# Side-chain changes in a nanobody designed against a Bifidobacterium phage protein

The target was a phage protein from Bifidobacterium, possibly a single domain of it. The site considered here lay in the C-terminal part of the chain and comprised short strand segments and their neighbouring loops.

Target sequence: MSTKPTDETRRIVQRRDRYRCAICDRETGSHWSGDSIHHREPRSHPFDRLHQPENLLQLCGSGTTGCHGWVHAHPARAYRLGYLVHTGKDPATIPVYYRTGGWQQLNKDGTRHPCPPPEDLPAHIDIKKGDQ

Starting binder, a 121-residue nanobody (VHH): QVQLQESGGGLVQPGGSLRLSCAASGFTFSIDYMYWVRQAPEKGLEWVSTIEYRSGTTYYKESVKGRFTVSRDNAKNTLYLQMNSLKPEDAAQYYCATLAKRRRRRFYYYRGQGTQVTVSS

This is the structural model for those sequences.
């Protein structure tokens, strides 16, 4: 089966995320190390909708740089903010915190809507500072 | 101190209507969204609707679209949920909630005590 999202799915995700990094809100292409489409639930545990919009986020950087690198370096916070999704969970049911727009659920049709934070979230959440 | 107080719940027959209110006070900072959420017996907390505070844009859970309308009164700092064509599935404790960004990239989730909606079978 496909190892990456289709070009159409990539365009849907980029448009949904307004061509900006979900975490720091910088425009795509503005980070010195580029940008990437991040899988919230990892490729290493394949499932039917692995490459669909609800599992994908527009982030700046790569696996070691920018906000994408931050996600890998801070997995506990990334799970709490919805940037990572635990194996077996439906990404469409796990809210994601956007710098602009706040908590959002990512719909399977490639849209999103504002929603409350996850029920089990601590009262205080340390949100990543913008890349500096 | 932030306070959210829901009211307007009660017992109605299927097909009936209720209007819930949420009086909000104690905010010393801007808010982006207000939410209605509900919890039925033996179920988790369920999102019902959202209103964007500044724009007034509204969002609804699919199962309530066309039946529920969220609105607000800017002068009274009050949020409303008009519930029409009520079904037994809508019976729940209803809460209004908000997420307030306080300082240093921190935020707090505030939810009221709730108001009970019961739909007779």
């Amino acid at each position: 089966m496909s190892t990456k999202p289709t070009d159409e799915t990539r365009r849907i995700v980029q448009r949904r995320d307004r061509y900006r990094c979900a975490i720091c809100d910088r425009e795509t292409g503005s980070h010195w190390s580029g940008d990437s489409i991040h899988h919230r639930e990892p490729r290493s545990h394949p499932f039917d909708r692995l490459h669909q919009p609800e599992n994908l986020l527009q982030l700046c950087g790569s696996g070691t740089t920018g906000c994408h690198g931050w996600v890998h370096a801070h997995p506990a916070r990334a799970y709490r903010l919805g940037y990572l999704v635990h194996t077996g969970k439906d990404p469409a049911t796990i809210p994601v915190y956007y710098r602009t727009g706040g908590w959002q659920q990512l719909n399977k049709d490639g849209t999103r809507h504002p929603c409350p934070p996850p029920e089990d979230l601590p009262a205080h959440i340390d949100i990543k500072k913008g890349d500096q | 101190q932030v306070q959210l107080q829901e009211s307007g719940g009660g017992l109605v027959q299927p097909g009936g209507s209720l209007r819930l209110s949420c009086a909000a006070s104690g905010f010393t900072f801007s808010i982006d969204y207000m939410y209605w959420v509900r919890q039925a017996p033996e179920k988790g907390l369920e999102w019902v609707s959202t209103i964007e505070y500044r724009s007034g844009t509204t969002y609804y859970k699919e199962s309530v679209k066309g039946r529920f309308t969220v609105s607000r009164d800017n002068a009274k700092n009050t949020l409303y949920l008009q519930m029409n064509s009520l079904k037994p599935e809508d019976a729940a404790q209803y809460y209004c909630a908000t997420l307030a960004k306080r300082r240093r990239r921190r935020f707090y989730y505030y939810r009221g005590q709730g108001t009970q909606v019961t739909v007779s079978s």

Binding was never measured, and all structures and outcomes below are computed predictions. Residues are numbered sequentially along each chain, not by an antibody scheme. Each trial was compared with the design it was made from, the best at that point, called the parent.

## CDR1 and the CDR3 contact surface

Trial 1 made the change F29S in CDR1 of the starting design, which could not be placed reliably on the target. With F29S, the binder was predicted to bind far more tightly, and this variant became the parent. Binder Ser29 made no lasting contact with the target, so the contacts did not explain the gain. An indirect effect on the shape of CDR1 was one possibility.

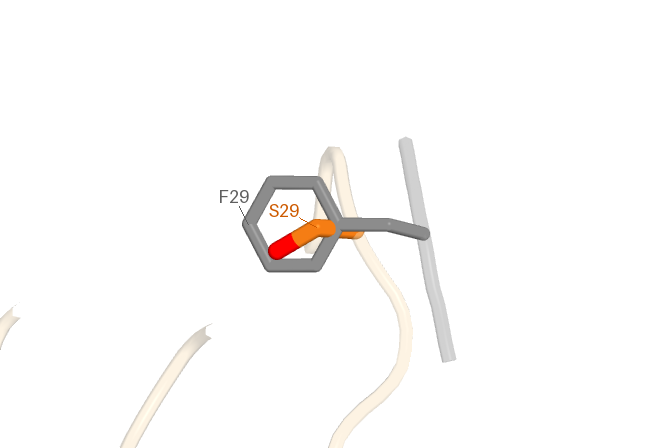
The F29S change, with the old side chain in gray and the new one in orange; target residues, blue in close-ups, are too distant to appear here. Only one of the repeated predictions is pictured each time, with dashes for its possible hydrogen bonds; only those that persist from model to model count as bonds in the text.

Trial 2 combined M34L in CDR1 with F107L in CDR3. Binder Met34 had no consistent target contact, whereas Phe107 lay against target Tyr97, Trp103 and Ile125. When both were introduced, the computed verdict for binding was severe impairment, and the parent was kept. Binder Leu107 touched target Tyr97, Ile125 and Ile127 and formed a main-chain hydrogen bond with Ile125, while binder Leu99 took up contact with target Trp103. These rearrangements offered no clear reason for so large a loss.

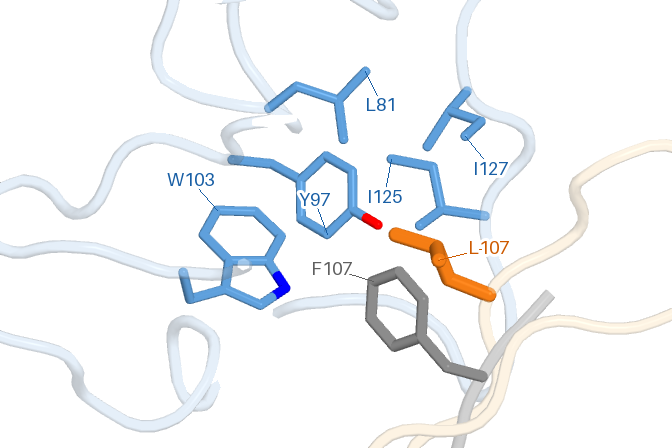
The F107L change among target Leu81, Tyr97, Trp103, Ile125 and Ile127.

Trial 3 paired F107L with R102K, at a CDR3 position that did not engage the target. The two substitutions sharply reduced predicted affinity and were discarded. Binder Leu107 made the same contacts as in trial 2, Lys102 stayed free, and Leu99 moved from target Pro117 to target Trp103. As the shared change, F107L was the likelier cause of both losses, but it was not tested alone in this parent.

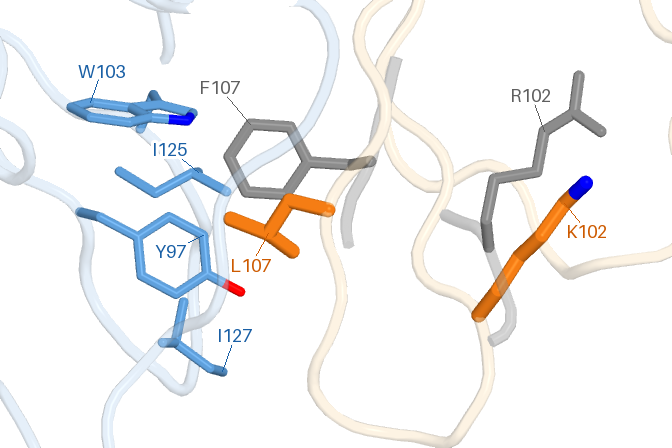
The F107L and R102K changes with target Tyr97, Trp103, Ile125 and Ile127.

## CDR3 and the loop around target Pro117

Trial 4 introduced L99T, where the binder's leucine had rested on target Pro117. With L99T, the binder appeared in the model to bind more tightly, and the change was carried forward. Binder Thr99 kept the proline contact, and binder Arg111 gained a salt bridge to target Glu119. Binder Leu45 and Arg105 lost hydrogen bonds, and Trp47 lost contact with target Pro116. The smaller side chain may have let CDR3 settle more favorably against this loop.

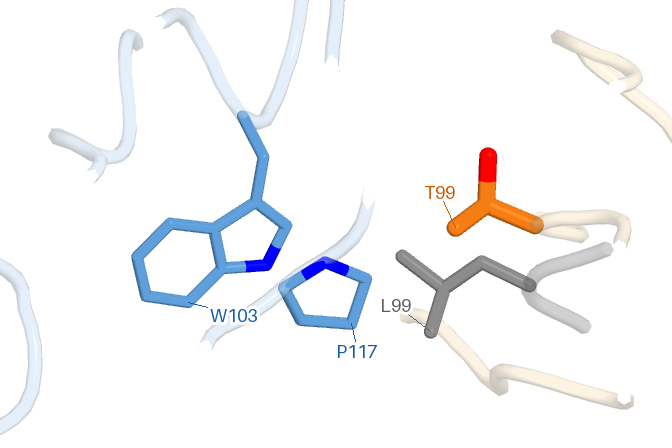
The L99T change beside target Trp103 and Pro117.

Trial 5 tested F107L alone in the new parent, where binder Phe107 touched target Trp103 and Pro117. The predicted verdict for binding was essentially no change, and phenylalanine was retained. Binder Leu107 lay against target Tyr97, Trp103 and Ile127, suggesting that another sizeable nonpolar residue could serve here. The earlier losses therefore seemed to depend on the parent or on the accompanying changes.

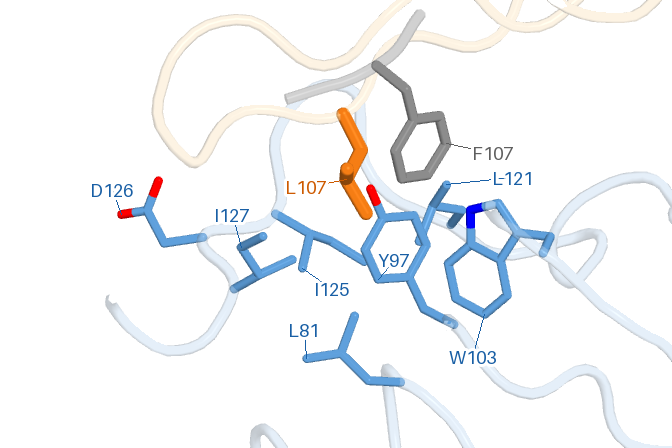
The F107L change with nearby target residues, including Tyr97, Trp103, Ile125 and Ile127.

Trial 6 tested R102K alone, with binder Arg102 still lacking a stable partner on the target. The substitution was about neutral with respect to predicted affinity and was not adopted. Binder Lys102 also remained unengaged, although binder Tyr109 gained a main-chain hydrogen bond with target Ala123. Exchanging one positive residue for another outside the contact surface probably mattered little.

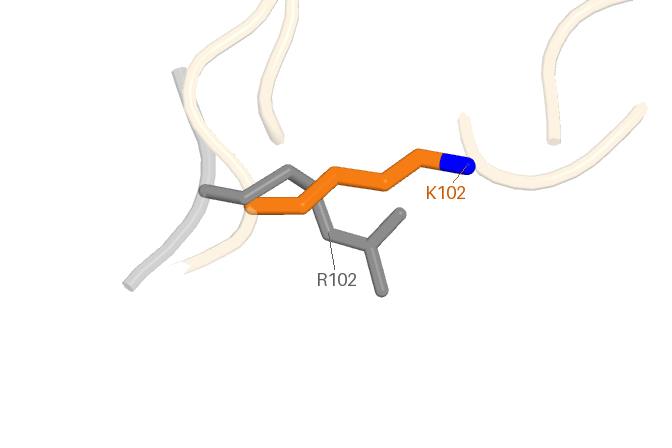
The R102K change, with no target residue near enough to be drawn.

Trial 7 made the change T99R, replacing the binder threonine that sat against target Pro117. With T99R, the binder was expected to bind less tightly, so Thr99 stayed. The arginine only grazed target Thr100, Gly101 and Gly102, and the binder shifted. Despite new contacts elsewhere, binder Phe107 came away from target Trp103 and Pro117, and binder Tyr33 from target Gly101. Since threonine outperformed both leucine and arginine, the position appeared to suit a compact side chain.

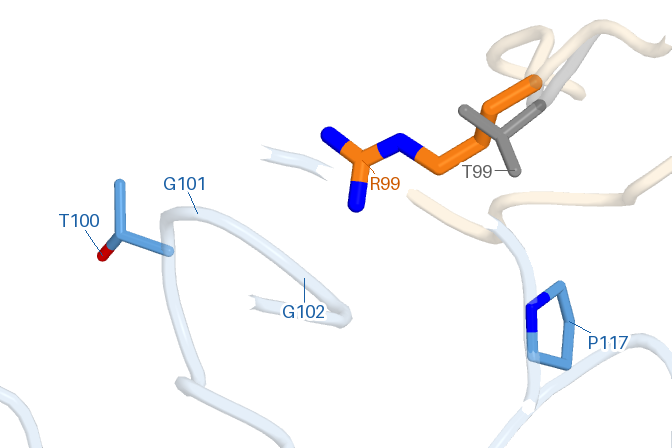
The T99R change near target Thr100, Gly101, Gly102 and Pro117.

Trial 8 combined Y109F and Y110L in CDR3. Binder Tyr109 had covered target Pro116 and Pro117, while Tyr110 had no persistent contact. The computed verdict on the pair was impaired binding, and neither was kept. Binder Phe109 preserved both proline contacts, but target Glu119 lost its salt bridge with binder Arg111 and instead formed a hydrogen bond with the backbone of binder Leu45. Losing the charge pair may have contributed, though the two changes could not be separated.

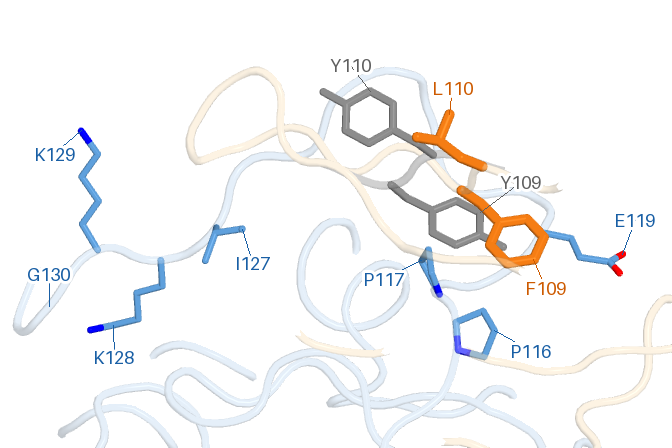
The Y109F and Y110L changes with target Pro116, Pro117, Glu119 and the stretch from Ile127 to Gly130.

## Binder tyrosines facing target His113 to Pro116

Trial 9 introduced Y59L in CDR2, where the tyrosine had leaned on target His113 and Pro114. The substitution greatly reduced predicted affinity and was rejected. The variant had no reliable placement on the target, so its contacts could not be assessed. A branched, wholly nonpolar leucine may have been a poor match for this partly polar strand surface.

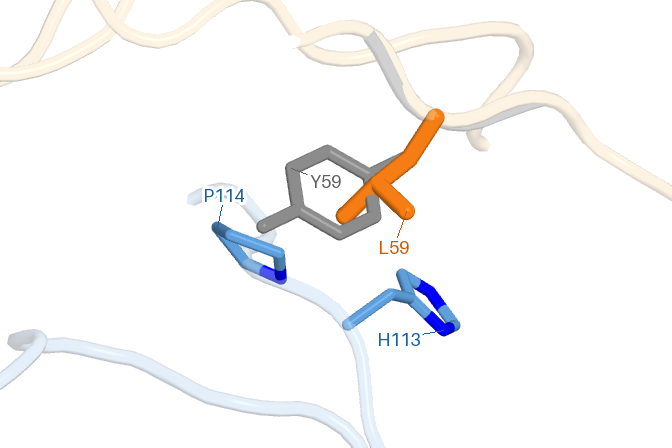
The Y59L change, laid onto the parent's pose, beside target His113 and Pro114.

Trial 10 made the change Y35R in CDR1. Binder Tyr35 had contacted target Cys115 and Pro116 and formed a hydrogen bond with the Cys115 backbone. With Y35R, the binder was predicted to bind far less tightly, and the parent stood. Again, no dependable complex emerged. Tyrosine presents a rigid ring and a precisely placed hydroxyl, a combination that a flexible, charged arginine probably could not reproduce.

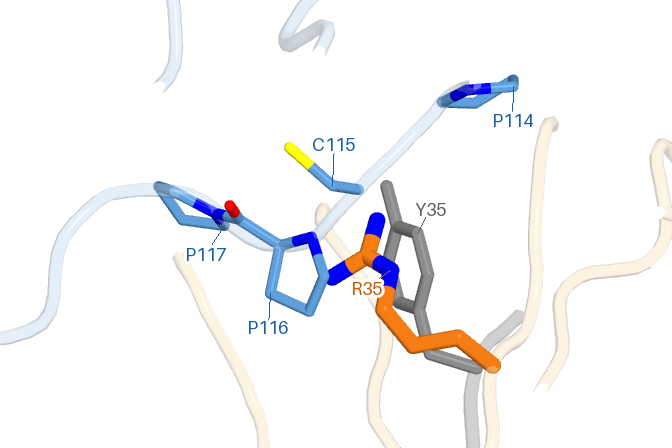
The Y35R change, laid onto the parent's pose, with target Pro114, Cys115, Pro116 and Pro117.

## The CDRs around target Thr100, Pro114 and His124

Trial 11 combined D32V in CDR1 with K101R in CDR3; neither original residue had held a contact with the target. When both were introduced, the predicted verdict was improvement, and the variant became the parent. Binder Arg101 formed a hydrogen bond with the backbone of target Thr100, while binder Val32 remained out of contact. The binder shifted, bringing its Phe107 onto target Gly101 and Gly102 and its Tyr35 onto target Pro114. Some contacts were lost, including that of binder Thr99 with target Pro117. Arginine's longer reach offered a plausible explanation, but an indirect contribution from D32V could not be excluded.

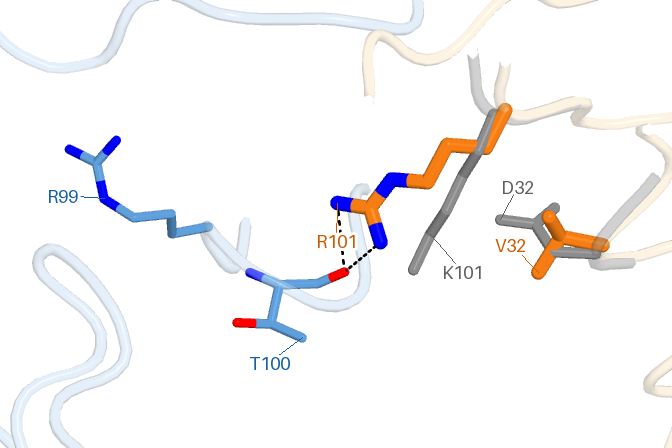
The K101R and D32V changes near target Arg99 and Thr100, with the earlier binder laid onto the new pose.

Trial 12 paired E52G in CDR2 with F107R. Binder Glu52 had only brushed target Pro114. Binder Phe107 had lain across target Gly101, Gly102, Ala123 and His124, its backbone forming a hydrogen bond with His124. The substitutions strongly reduced modelled affinity and were dropped. Binder Gly52 had no regular contact, while Arg107 formed hydrogen bonds with target Tyr97 and the backbone of target Arg99 and Thr100. However, binder Tyr33 and Arg101 lost their own bonds to that target loop. The new arginine may have displaced them, although added flexibility from glycine could also have contributed.

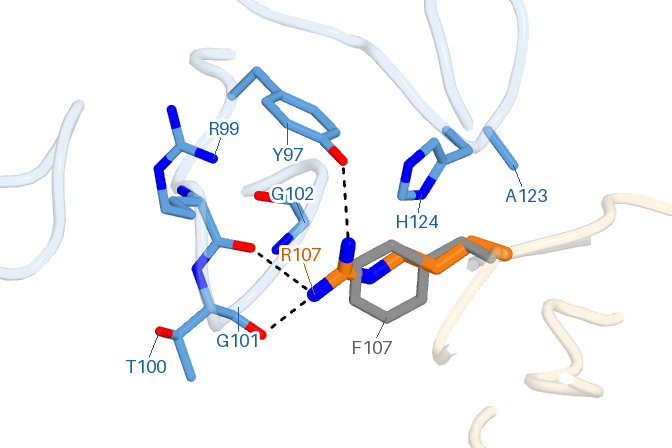
The F107R change among target Tyr97, Arg99 to Gly102, Ala123 and His124.

Trial 13 combined Y59N with R105S in CDR3. Binder Tyr59 still rested on target His113 and Pro114, and binder Arg105 made only marginal contact with target His124. With both changes, the binder was predicted to bind about as tightly, and the parent was retained. Binder Asn59 kept the His113 contact, Ser105 remained peripheral, and Glu52 settled against target Pro114, perhaps compensating for the missing ring. An aromatic residue at binder position 59 thus seemed dispensable, at least in this parent.

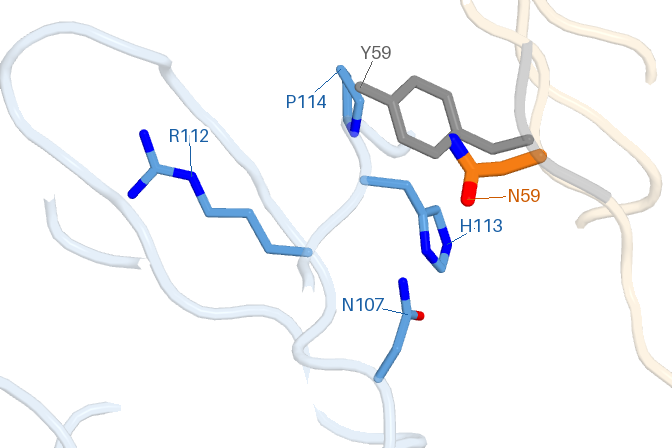
The Y59N change with target Asn107, Arg112, His113 and Pro114.

Trial 14 introduced F107T alone, removing the binder ring that spanned target Gly101, Gly102, Ala123 and His124. The computed verdict for binding was impairment, so Phe107 remained. Binder Thr107 scarcely reached target Ala123 and His124, and binder Tyr33 and Arg101 again lost their hydrogen bonds to the target backbone. Threonine was probably too small to bridge the two target loops and support the neighbouring bonds.

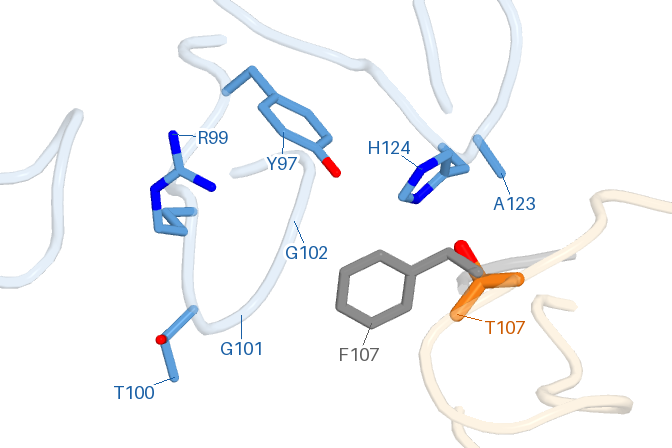
The F107T change facing target Tyr97, Arg99 to Gly102, Ala123 and His124.

Trial 15 made the change Y33I in CDR1, where the tyrosine had touched target Pro114 and formed a hydrogen bond with the backbone of target Gly101. The substitution markedly reduced predicted affinity and was not kept. Binder Ile33 still met the proline but had no hydroxyl for the hydrogen bond. Binder Tyr35, Arg101 and Arg106 also lost interactions with target Pro114, Thr100 and His124, respectively. This large loss suggested that Tyr33 helped align a wider part of the interface.

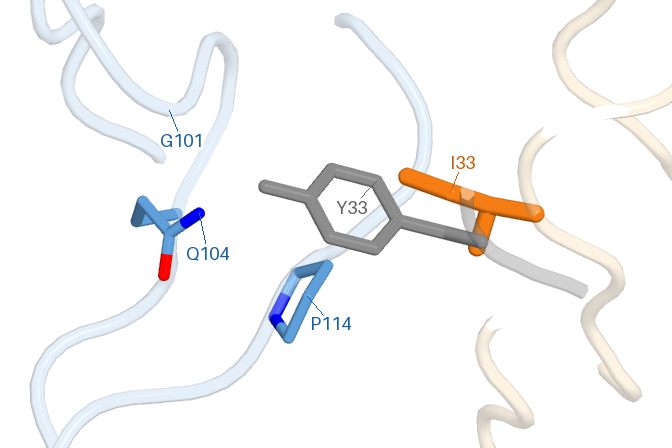
The Y33I change beside target Gly101, Gln104 and Pro114.

## The interface as a whole

The best design was that of trial 11, carrying F29S, D32V, L99T and K101R. It was predicted to bind far better than the starting design, and its interface was modelled with confidence.

Final sequence: QVQLQESGGGLVQPGGSLRLSCAASGFTSSIVYMYWVRQAPEKGLEWVSTIEYRSGTTYYKESVKGRFTVSRDNAKNTLYLQMNSLKPEDAAQYYCATTARRRRRRFYYYRGQGTQVTVSS

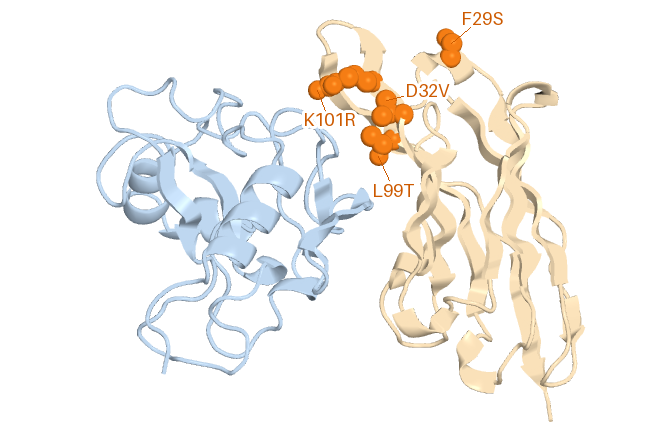
The whole final complex, with the target in pale blue, the binder in pale orange and the side chains that differ from the start as orange spheres.

The predictions favored a binder that laid aromatic rings along the target's proline-rich stretch from His113 to Pro117 and offered hydrogen bonds to its backbone. Binder Tyr33 and Tyr35 combined both roles, bonding to target Gly101 and Cys115, respectively. Binder Trp47, Tyr59 and Tyr109 extended the aromatic surface, and Thr50 bonded to the backbone of target Pro114. Position 59 also tolerated asparagine, tested alongside R105S.

At the neighbouring target loops, the predictions favored a bulky nonpolar residue at binder position 107, with phenylalanine unsurpassed. Nearby, binder Arg101 reached the backbone of target Thr100, and binder Arg106 engaged target His124 and formed a salt bridge with target Asp126. Small side chains were preferred at binder positions 29 (serine) and 99 (threonine), although neither held a steady contact in the final complex.

The predictions argued against isoleucine at binder position 33, arginine at 35 or 99, leucine at 59 and threonine at 107. They also disfavored E52G with F107R, Y109F with Y110L and, in the Leu99 parent, F107L with either M34L or R102K. New contacts did not by themselves signal a better design, because several came at the expense of existing ones.